Student: A phenylalanine sits on a strand at this site, with tyrosines nearby. The target is a YdhG-like domain-containing protein from the Terrabacteria group, and the binder is a 68-residue minibinder.

Target: MAGAGLVTDRAHPGVDAYIEGLPDWQQEICRKVRGIVWAADPEIEETIKRTVQPYFVLDGNVCALLSTKDHVNLFLYDPTVPDPHRLVNQGHGNATGRAIQIYQDDPIDREPLVELLRAIVANNRAGGWRKLGRETPPPVRENSHRDP

Starting binder: QEEESEDEIEEALSMFFIKRPNWSYKEIAEVLGLSEEQVERIIFRYQFSDEGDDDEVRALFKKFLAAA

A model of the two together, with the target as the first chain:
């Protein structure tokens, strides 16, 4: 497939290095998530931010990885996208983003996560979730106002 | 001189939090005398900042370095 398909064509060396420095079980999680990111949109690019941290970007941040001793964080840079399969398990009150904390032996449901990432990408291509929020009222009013 | 540069602080945070998975939220909380919920909030603020300054996060990072 042109411009896609193989991990080596899209693989950023800094993301490779980050993953390779992790315990085996976290490497598995990160590689699976990376493959899901690639499946979500062929134009998502990998980069390194915050010195060593893998970010996945398309017209803004889509998601990022951060491993800890006990879990891998997948940080999602859009708090507004639907999550009908309840993949998000942290950060529900955060105004800027969400997280999926993935522990050892947690299942990773590929198709629901692809769908969630595609929604983030769609918002980014449309100018970002903050711009779209001005056109679509939030379901919960943050400062207890009523739209005039 | 007054404060570490933003690049140096960001690099140190990255090395402390994300370069190796040597720390759990529980372990960080124990070192800082915080709850795990407070640690998670700090990490979210760090992660989702627009790379601008956040004095509260910087102060907690300095405590991490001194205690670790």
């Amino acid at each position: 497939m042109a411009g896609a398909g193989l991990v080596t064509d899209r693989a950023h060396p800094g993301v490779d290095a980050y993953i390779e420095g992790l315990p085996d079980w976290q490497q598995e999680i990160c590689r699976k998530v990376r493959g899901i990111v690639w499946a979500a949109d062929p134009e998502i690019e990998e980069t390194i931010k915050r010195t060593v941290q893998p970010y996945f970007v398309l017209d803004g941040n889509v998601c990022a990885l951060l491993s800890t001793k006990d879990h891998v964080n997948l940080f999602l840079y859009d708090p507004t996208v639907p999550d009908p399969h309840r993949l998000v398990n942290q950060g529900h009150g955060n105004a800027t983003g969400r997280a999926i904390q993935i522990y050892q032996d947690d299942p990773i449901d590929r198709e629901p996560l692809v769908e969630l990432l595609r929604a983030i990408v769609a918002n980014n291509r449309a100018g970002g979730w903050r711009k779209l929020g001005r056109e679509t009222p939030p379901p919960v009013r943050e400062n207890s106002h009523r739209d005039p | 001189q007054e404060e570490e540069s933003e690049d140096e602080i960001e690099e140190a945070l990255s090395m402390f939090f994300i370069k190796r998975p040597n720390w759990s939220y529980k372990e960080i909380a124990e070192v800082l005398g915080l709850s795990e919920e407070q640690v998670e909030r700090i990490i979210f603020r760090y992660q989702f900042s627009d790379e601008g300054d956040d004095d509260e996060v910087r102060a907690l990072f300095k405590k991490f370095l001194a205690a670790a």

Tutor: That is the target's Phe75, which faces the binder's third helix. Every structure and effect here is predicted, with no measured binding behind it.

Student: What does the swap Glu40Arg do in that helix?

Tutor: Predicted binding is essentially unchanged. Arginine still touches the target's Gln90 but loses glutamate's hydrogen bond to Gln101, so that bond seems dispensable. The starting binder stays.

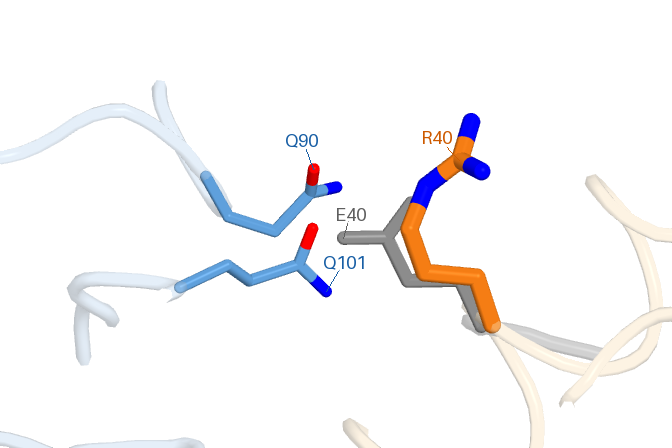
Glu40Arg beside Gln90 and Gln101, with the old side chain gray, the new orange and target residues blue. Only one of the repeated predictions is pictured each time, with dashes for its possible hydrogen bonds; some don't hold up in repeat predictions, and the text doesn't count them.

Student: And Glu27Met, in the second helix?

Tutor: It leaves predicted binding about unchanged and is not kept. A salt bridge with the target's Lys69 becomes a glancing contact. Exposed charge pairs often add little, since water competes for both partners.

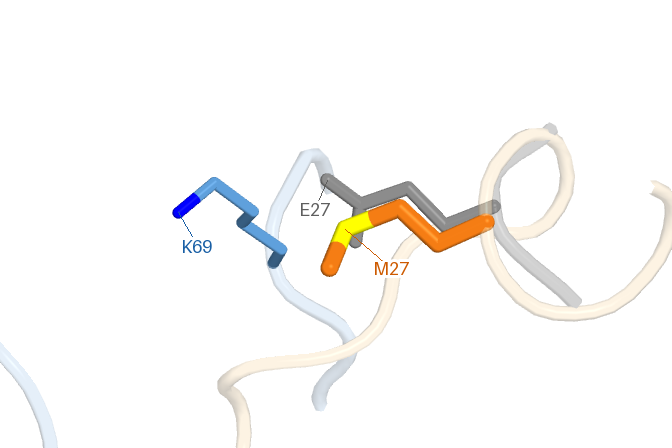
Glu27Met near the target's Lys69.

Student: What about Phe44Tyr, Tyr46Phe and Phe48Val in the third helix?

Tutor: Predicted binding is reduced, so they are dropped. Position 46 keeps its contacts with the target's Arg50, but Tyr44 loses Gln90, Asn94 and Arg98. Where Phe48 lies against the target's Phe75, Leu76, Tyr77, Thr96 and Gly97, valine reaches only Tyr77. Lost packing may be responsible, though no swap is isolated.

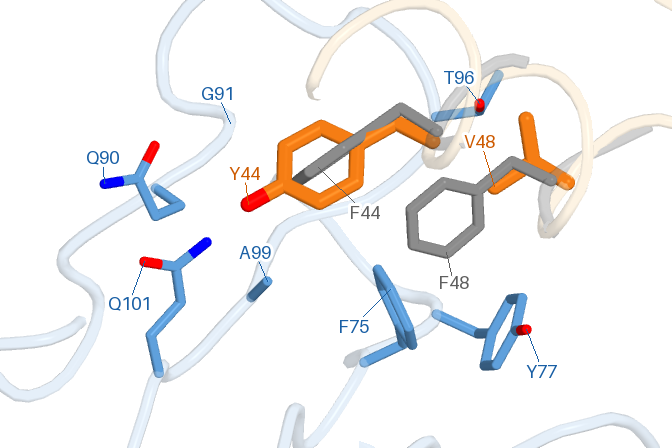
Phe44Tyr and Phe48Val among the target's Phe75, Tyr77, Gln90 and Thr96.

Student: How does Arg20Ile fare in the first helix?

Tutor: Predicted binding is improved, making this the best design so far. Arginine has no lasting target contact, while isoleucine rests against the target's Leu66 and Thr68. A compact hydrophobic group probably suits that surface better than a flexible charged one. The binder's Ser14 also gains a hydrogen bond to the target's Thr51, and Phe17 meets Arg50.

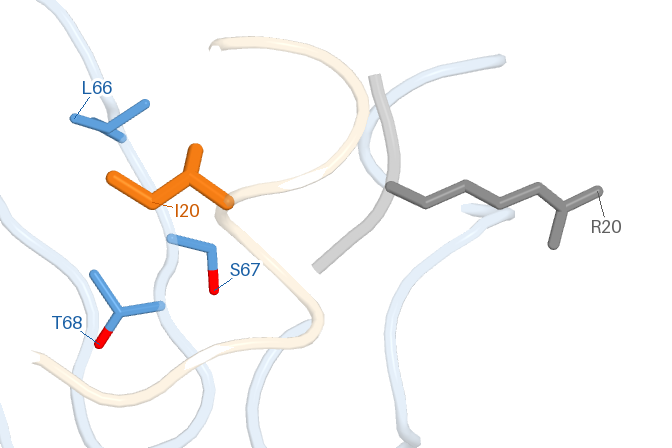
Arg20Ile by the target's Leu66, Ser67 and Thr68, with the old binder laid onto the new pose.

Student: With Ile20 in place, what of Phe17Glu, Ile20His and Pro21Asn?

Tutor: Together they reduce predicted binding and are set aside. Glu17 hydrogen-bonds to the target's Thr51, and His20 to its Tyr18 and Ser67 backbone. However, position 17 leaves the target's Leu66, position 20 leaves Thr68, and position 21 loses a backbone bond to Lys69. The new polar contacts may not repay the cost of shedding water.

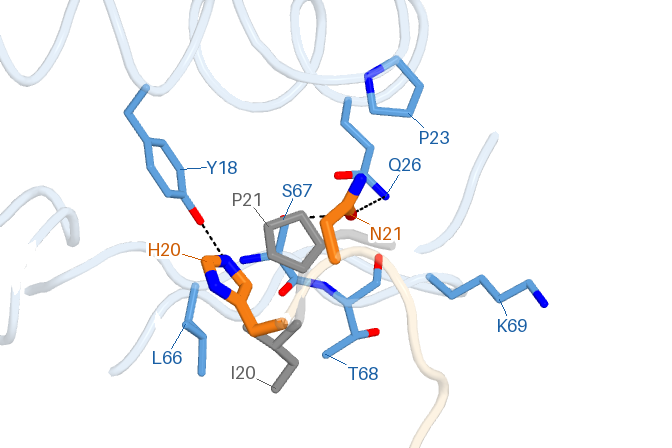
Ile20His and Pro21Asn near the target's Tyr18, Leu66, Ser67 and Lys69.

Student: And Trp23Leu, in the loop after that helix?

Tutor: Predicted binding stays roughly unchanged, and tryptophan remains. Both residues bond to the target's Lys69 backbone to backbone, which needs no indole ring.

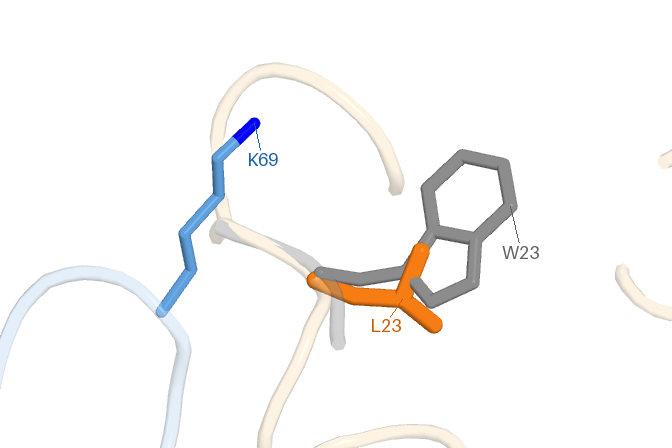
Trp23Leu beside the target's Lys69.

Student: What comes of Glu4Leu, Phe17Leu and Pro21Gln?

Tutor: Predicted binding is effectively unchanged, so the best design so far stands. Position 4 has no persistent target contact either way. Leu17 trades the target's Arg50 and Leu66 for Val52, while Gln21 keeps proline's contacts with Leu22 and Lys69 and adds Ser67. The binder's Ser14 loses its bond to the target's Thr51.

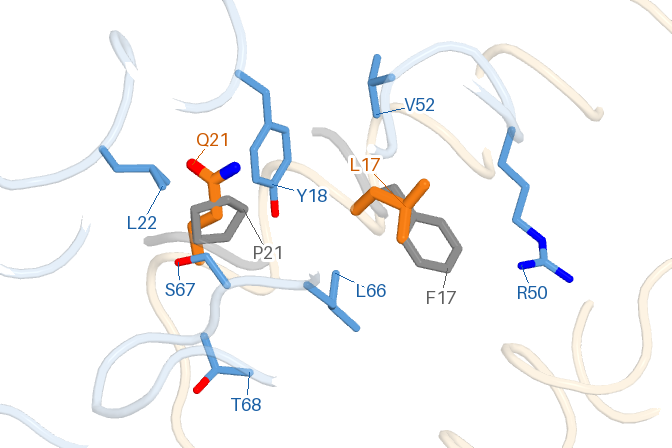
Pro21Gln and Phe17Leu near the target's Leu22, Arg50, Val52 and Ser67.

Student: Back in the third helix, Phe48Met?

Tutor: This leaves predicted binding about unchanged and is not adopted. Methionine covers the same target patch except Leu76, suggesting that a long hydrophobic chain can stand in for the ring.

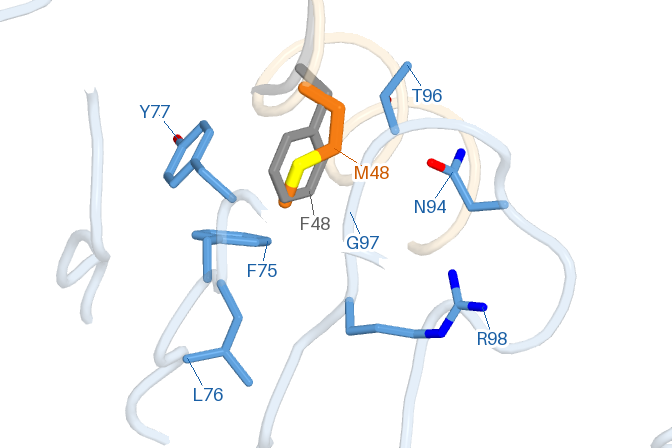
Phe48Met by the target's Phe75, Leu76, Tyr77 and Thr96.

Student: And Phe44Met?

Tutor: Predicted binding is practically unchanged, and Phe44 stays. Methionine holds the target's Phe75, Asn94, Arg98 and Ala99 but gives up Gln90, Gly91 and Gly97, so full coverage appears unnecessary.

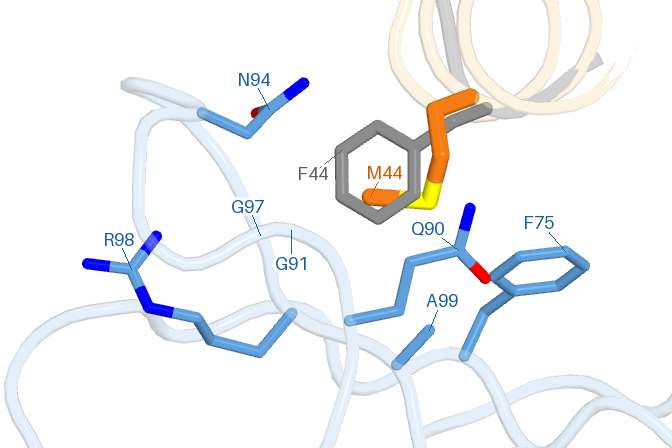
Phe44Met among the target's Phe75, Gln90, Asn94 and Ala99.

Student: What about Phe17Leu and Pro21Gln with the loop swap Ser24Thr?

Tutor: Predicted binding is improved, and all three join Ile20 in the best design so far. Leu17 adds the target's Val52 to Arg50 and Leu66, and Gln21 adds Ser67. Thr24 sits against the target's Lys69 and Asp70, which serine only grazes, although Ile20 loses Leu66. Threonine's extra methyl may help, since the other two swaps bring no gain alongside Glu4Leu, but it is never tested alone.

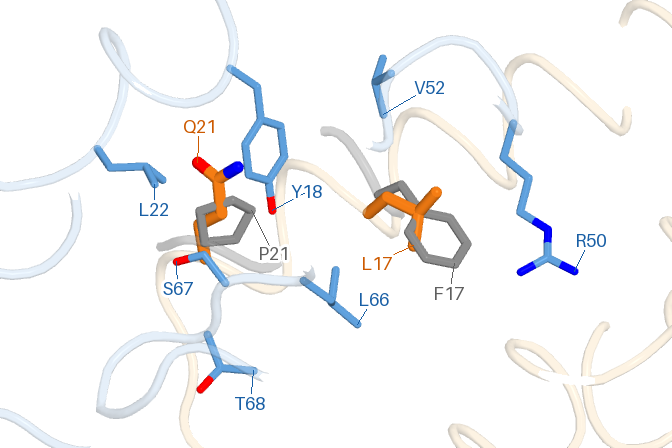
Pro21Gln and Phe17Leu by the target's Leu22, Val52, Leu66 and Ser67.

Student: From there, Asn22Ser, Ile43Ser and Gln47Glu?

Tutor: Predicted binding is greatly reduced, and none is kept. Positions 22 and 43 only skim the target before and after. Glu47 retains glutamine's hydrogen bonds to the target's Gln53, Tyr55 and Tyr77 and adds a salt bridge with Arg50. The contacts don't explain the drop; burying a charge or weakening the binder's fold might.

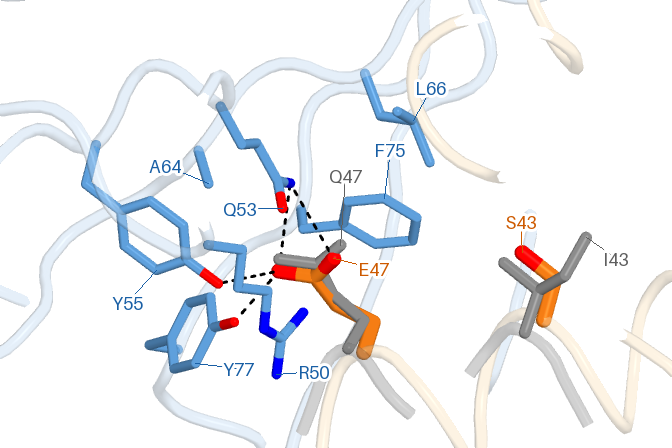
Gln47Glu and Ile43Ser near the target's Arg50, Gln53, Tyr55 and Phe75.

Student: And Gln21Phe, Glu40His and Phe48Tyr?

Tutor: They sharply reduce predicted binding and are discarded. His40 adds a hydrogen bond to the target's Gln90, and Tyr48 bonds to its Leu76 and Arg98 backbone. But Phe21 loses the target's Leu22, Ser67 and the Lys69 backbone bond, and the binder shifts, pulling its Ser14 and Leu17 off Val52. Added bulk may force that movement, though the responsible swap is uncertain.

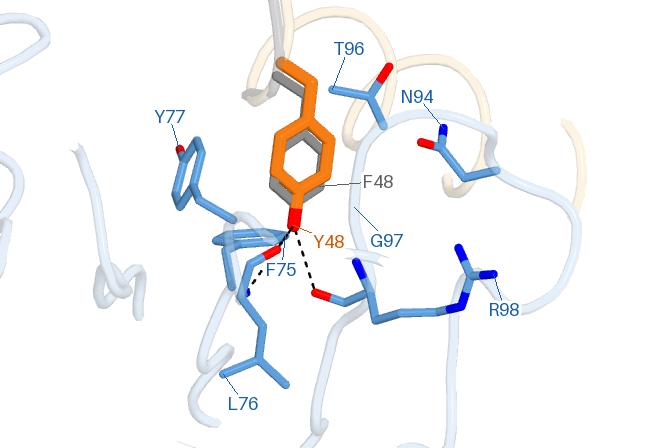
Phe48Tyr near the target's Phe75, Leu76, Tyr77 and Arg98.

Student: What does Gln47Val do alone?

Tutor: Predicted binding is about unchanged, so glutamine stays. Valine forfeits the side-chain hydrogen bonds to the target's Gln53, Tyr55 and Tyr77, yet keeps the backbone bonds to Arg50 and Tyr77 and the contact with Phe75. Those may be what matters here.

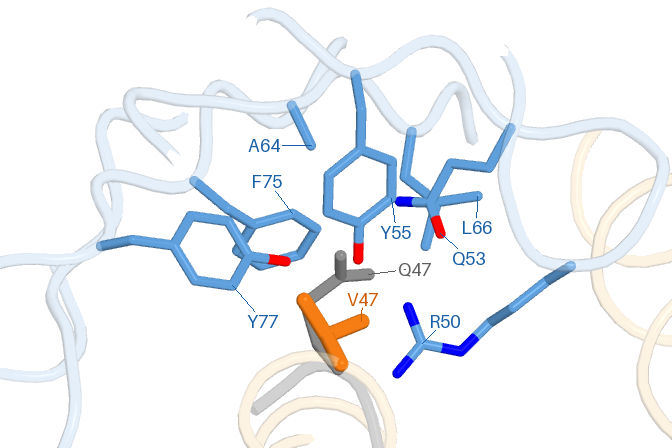
Gln47Val among the target's Arg50, Gln53, Tyr55 and Tyr77.

Student: And Gln47Val with Phe44His and Phe48Leu?

Tutor: Predicted binding remains much unchanged, and the set is not kept. Val47's backbone also bonds to the target's Tyr55. His44 trades some packing for hydrogen bonds to the target's Asn73 and Gln90, while Leu48 holds Phe75, Tyr77 and Gly97. All three still touch Phe75, which may explain the tolerance.

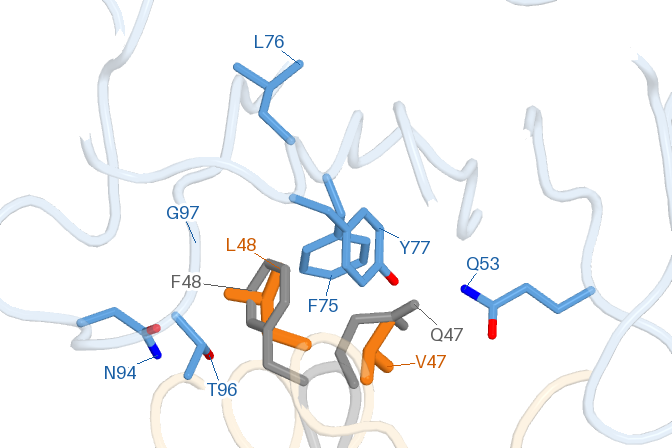
Phe48Leu and Gln47Val by the target's Gln53, Phe75, Tyr77 and Gly97.

Student: What about Glu40Gln, Ile43Asn and Phe44Asn?

Tutor: Predicted binding is essentially unchanged, and the best design so far stands. Gln40 bonds to the target's Gln90 as well as Gln101, and position 43 stays marginal. Asn44 exchanges all the ring's packing for a hydrogen bond to Gln90. Polar contacts may compensate along this glutamine-lined edge.

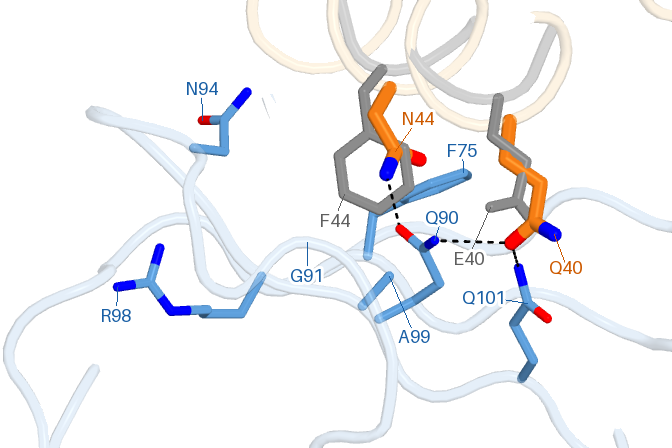
Phe44Asn and Glu40Gln near the target's Phe75, Gln90 and Gln101.

Student: And Ile20Glu, Thr24Val and Phe48His?

Tutor: Predicted binding is greatly reduced, so they are dropped. The old residues touch the target's Thr68, its Lys69 and Asp70, and its Phe75 patch respectively. The new complex cannot be modelled reliably, so no contacts explain the loss. Making two hydrophobic positions polar is one possible cause.

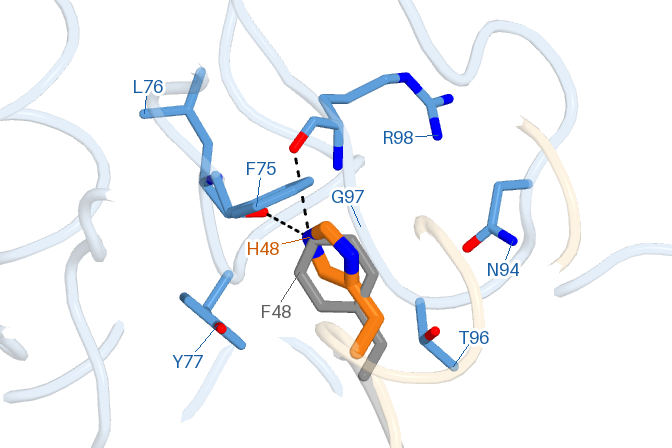
Phe48His with the target's Phe75, Leu76, Tyr77 and Thr96.

Student: Which design is best overall?

Tutor: The one carrying Phe17Leu, Arg20Ile, Pro21Gln and Ser24Thr. Its predicted binding is greatly improved over the start, with a confidently modelled interface.

Final binder: QEEESEDEIEEALSMFLIKIQNWTYKEIAEVLGLSEEQVERIIFRYQFSDEGDDDEVRALFKKFLAAA

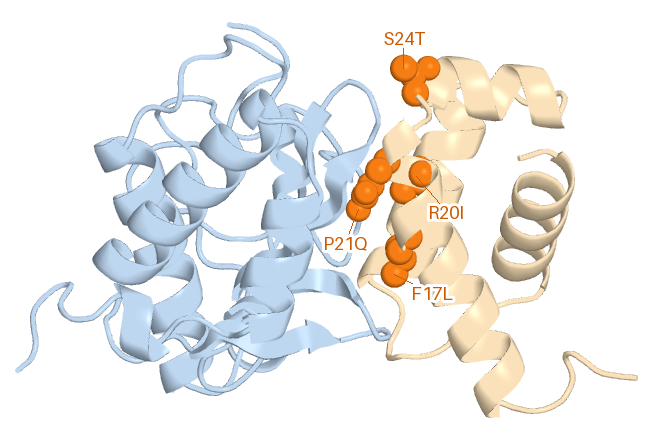
The final complex, with the target pale blue, the binder pale orange and changed side chains as orange spheres.

Student: So what does this target want?

Tutor: The predictions favor a hydrophobic first-helix face, with isoleucine at binder position 20 by the target's Thr68 and leucine at 17 across Arg50, Val52 and Leu66. Gln21 and Thr24 suit the target's Ser67 to Asp70 stretch, where binder positions 21 and 23 make backbone bonds to Lys69.

In the third helix, they favor phenylalanine, methionine or leucine at 48, against the target's Phe75 and Tyr77, and neutral glutamine or valine at 47, with its backbone bonded to Arg50 and Tyr77. Position 44 covers much surface but accepts varied side chains, while 23, 27 and 40 tolerate the swaps tried.

They disfavor combinations with polar residues at 17 or 20, phenylalanine at 21, glutamate at 47, or valine, tyrosine or histidine at 48, though none of these is tested singly. Extra hydrogen bonds or salt bridges are no guarantee of better predicted binding.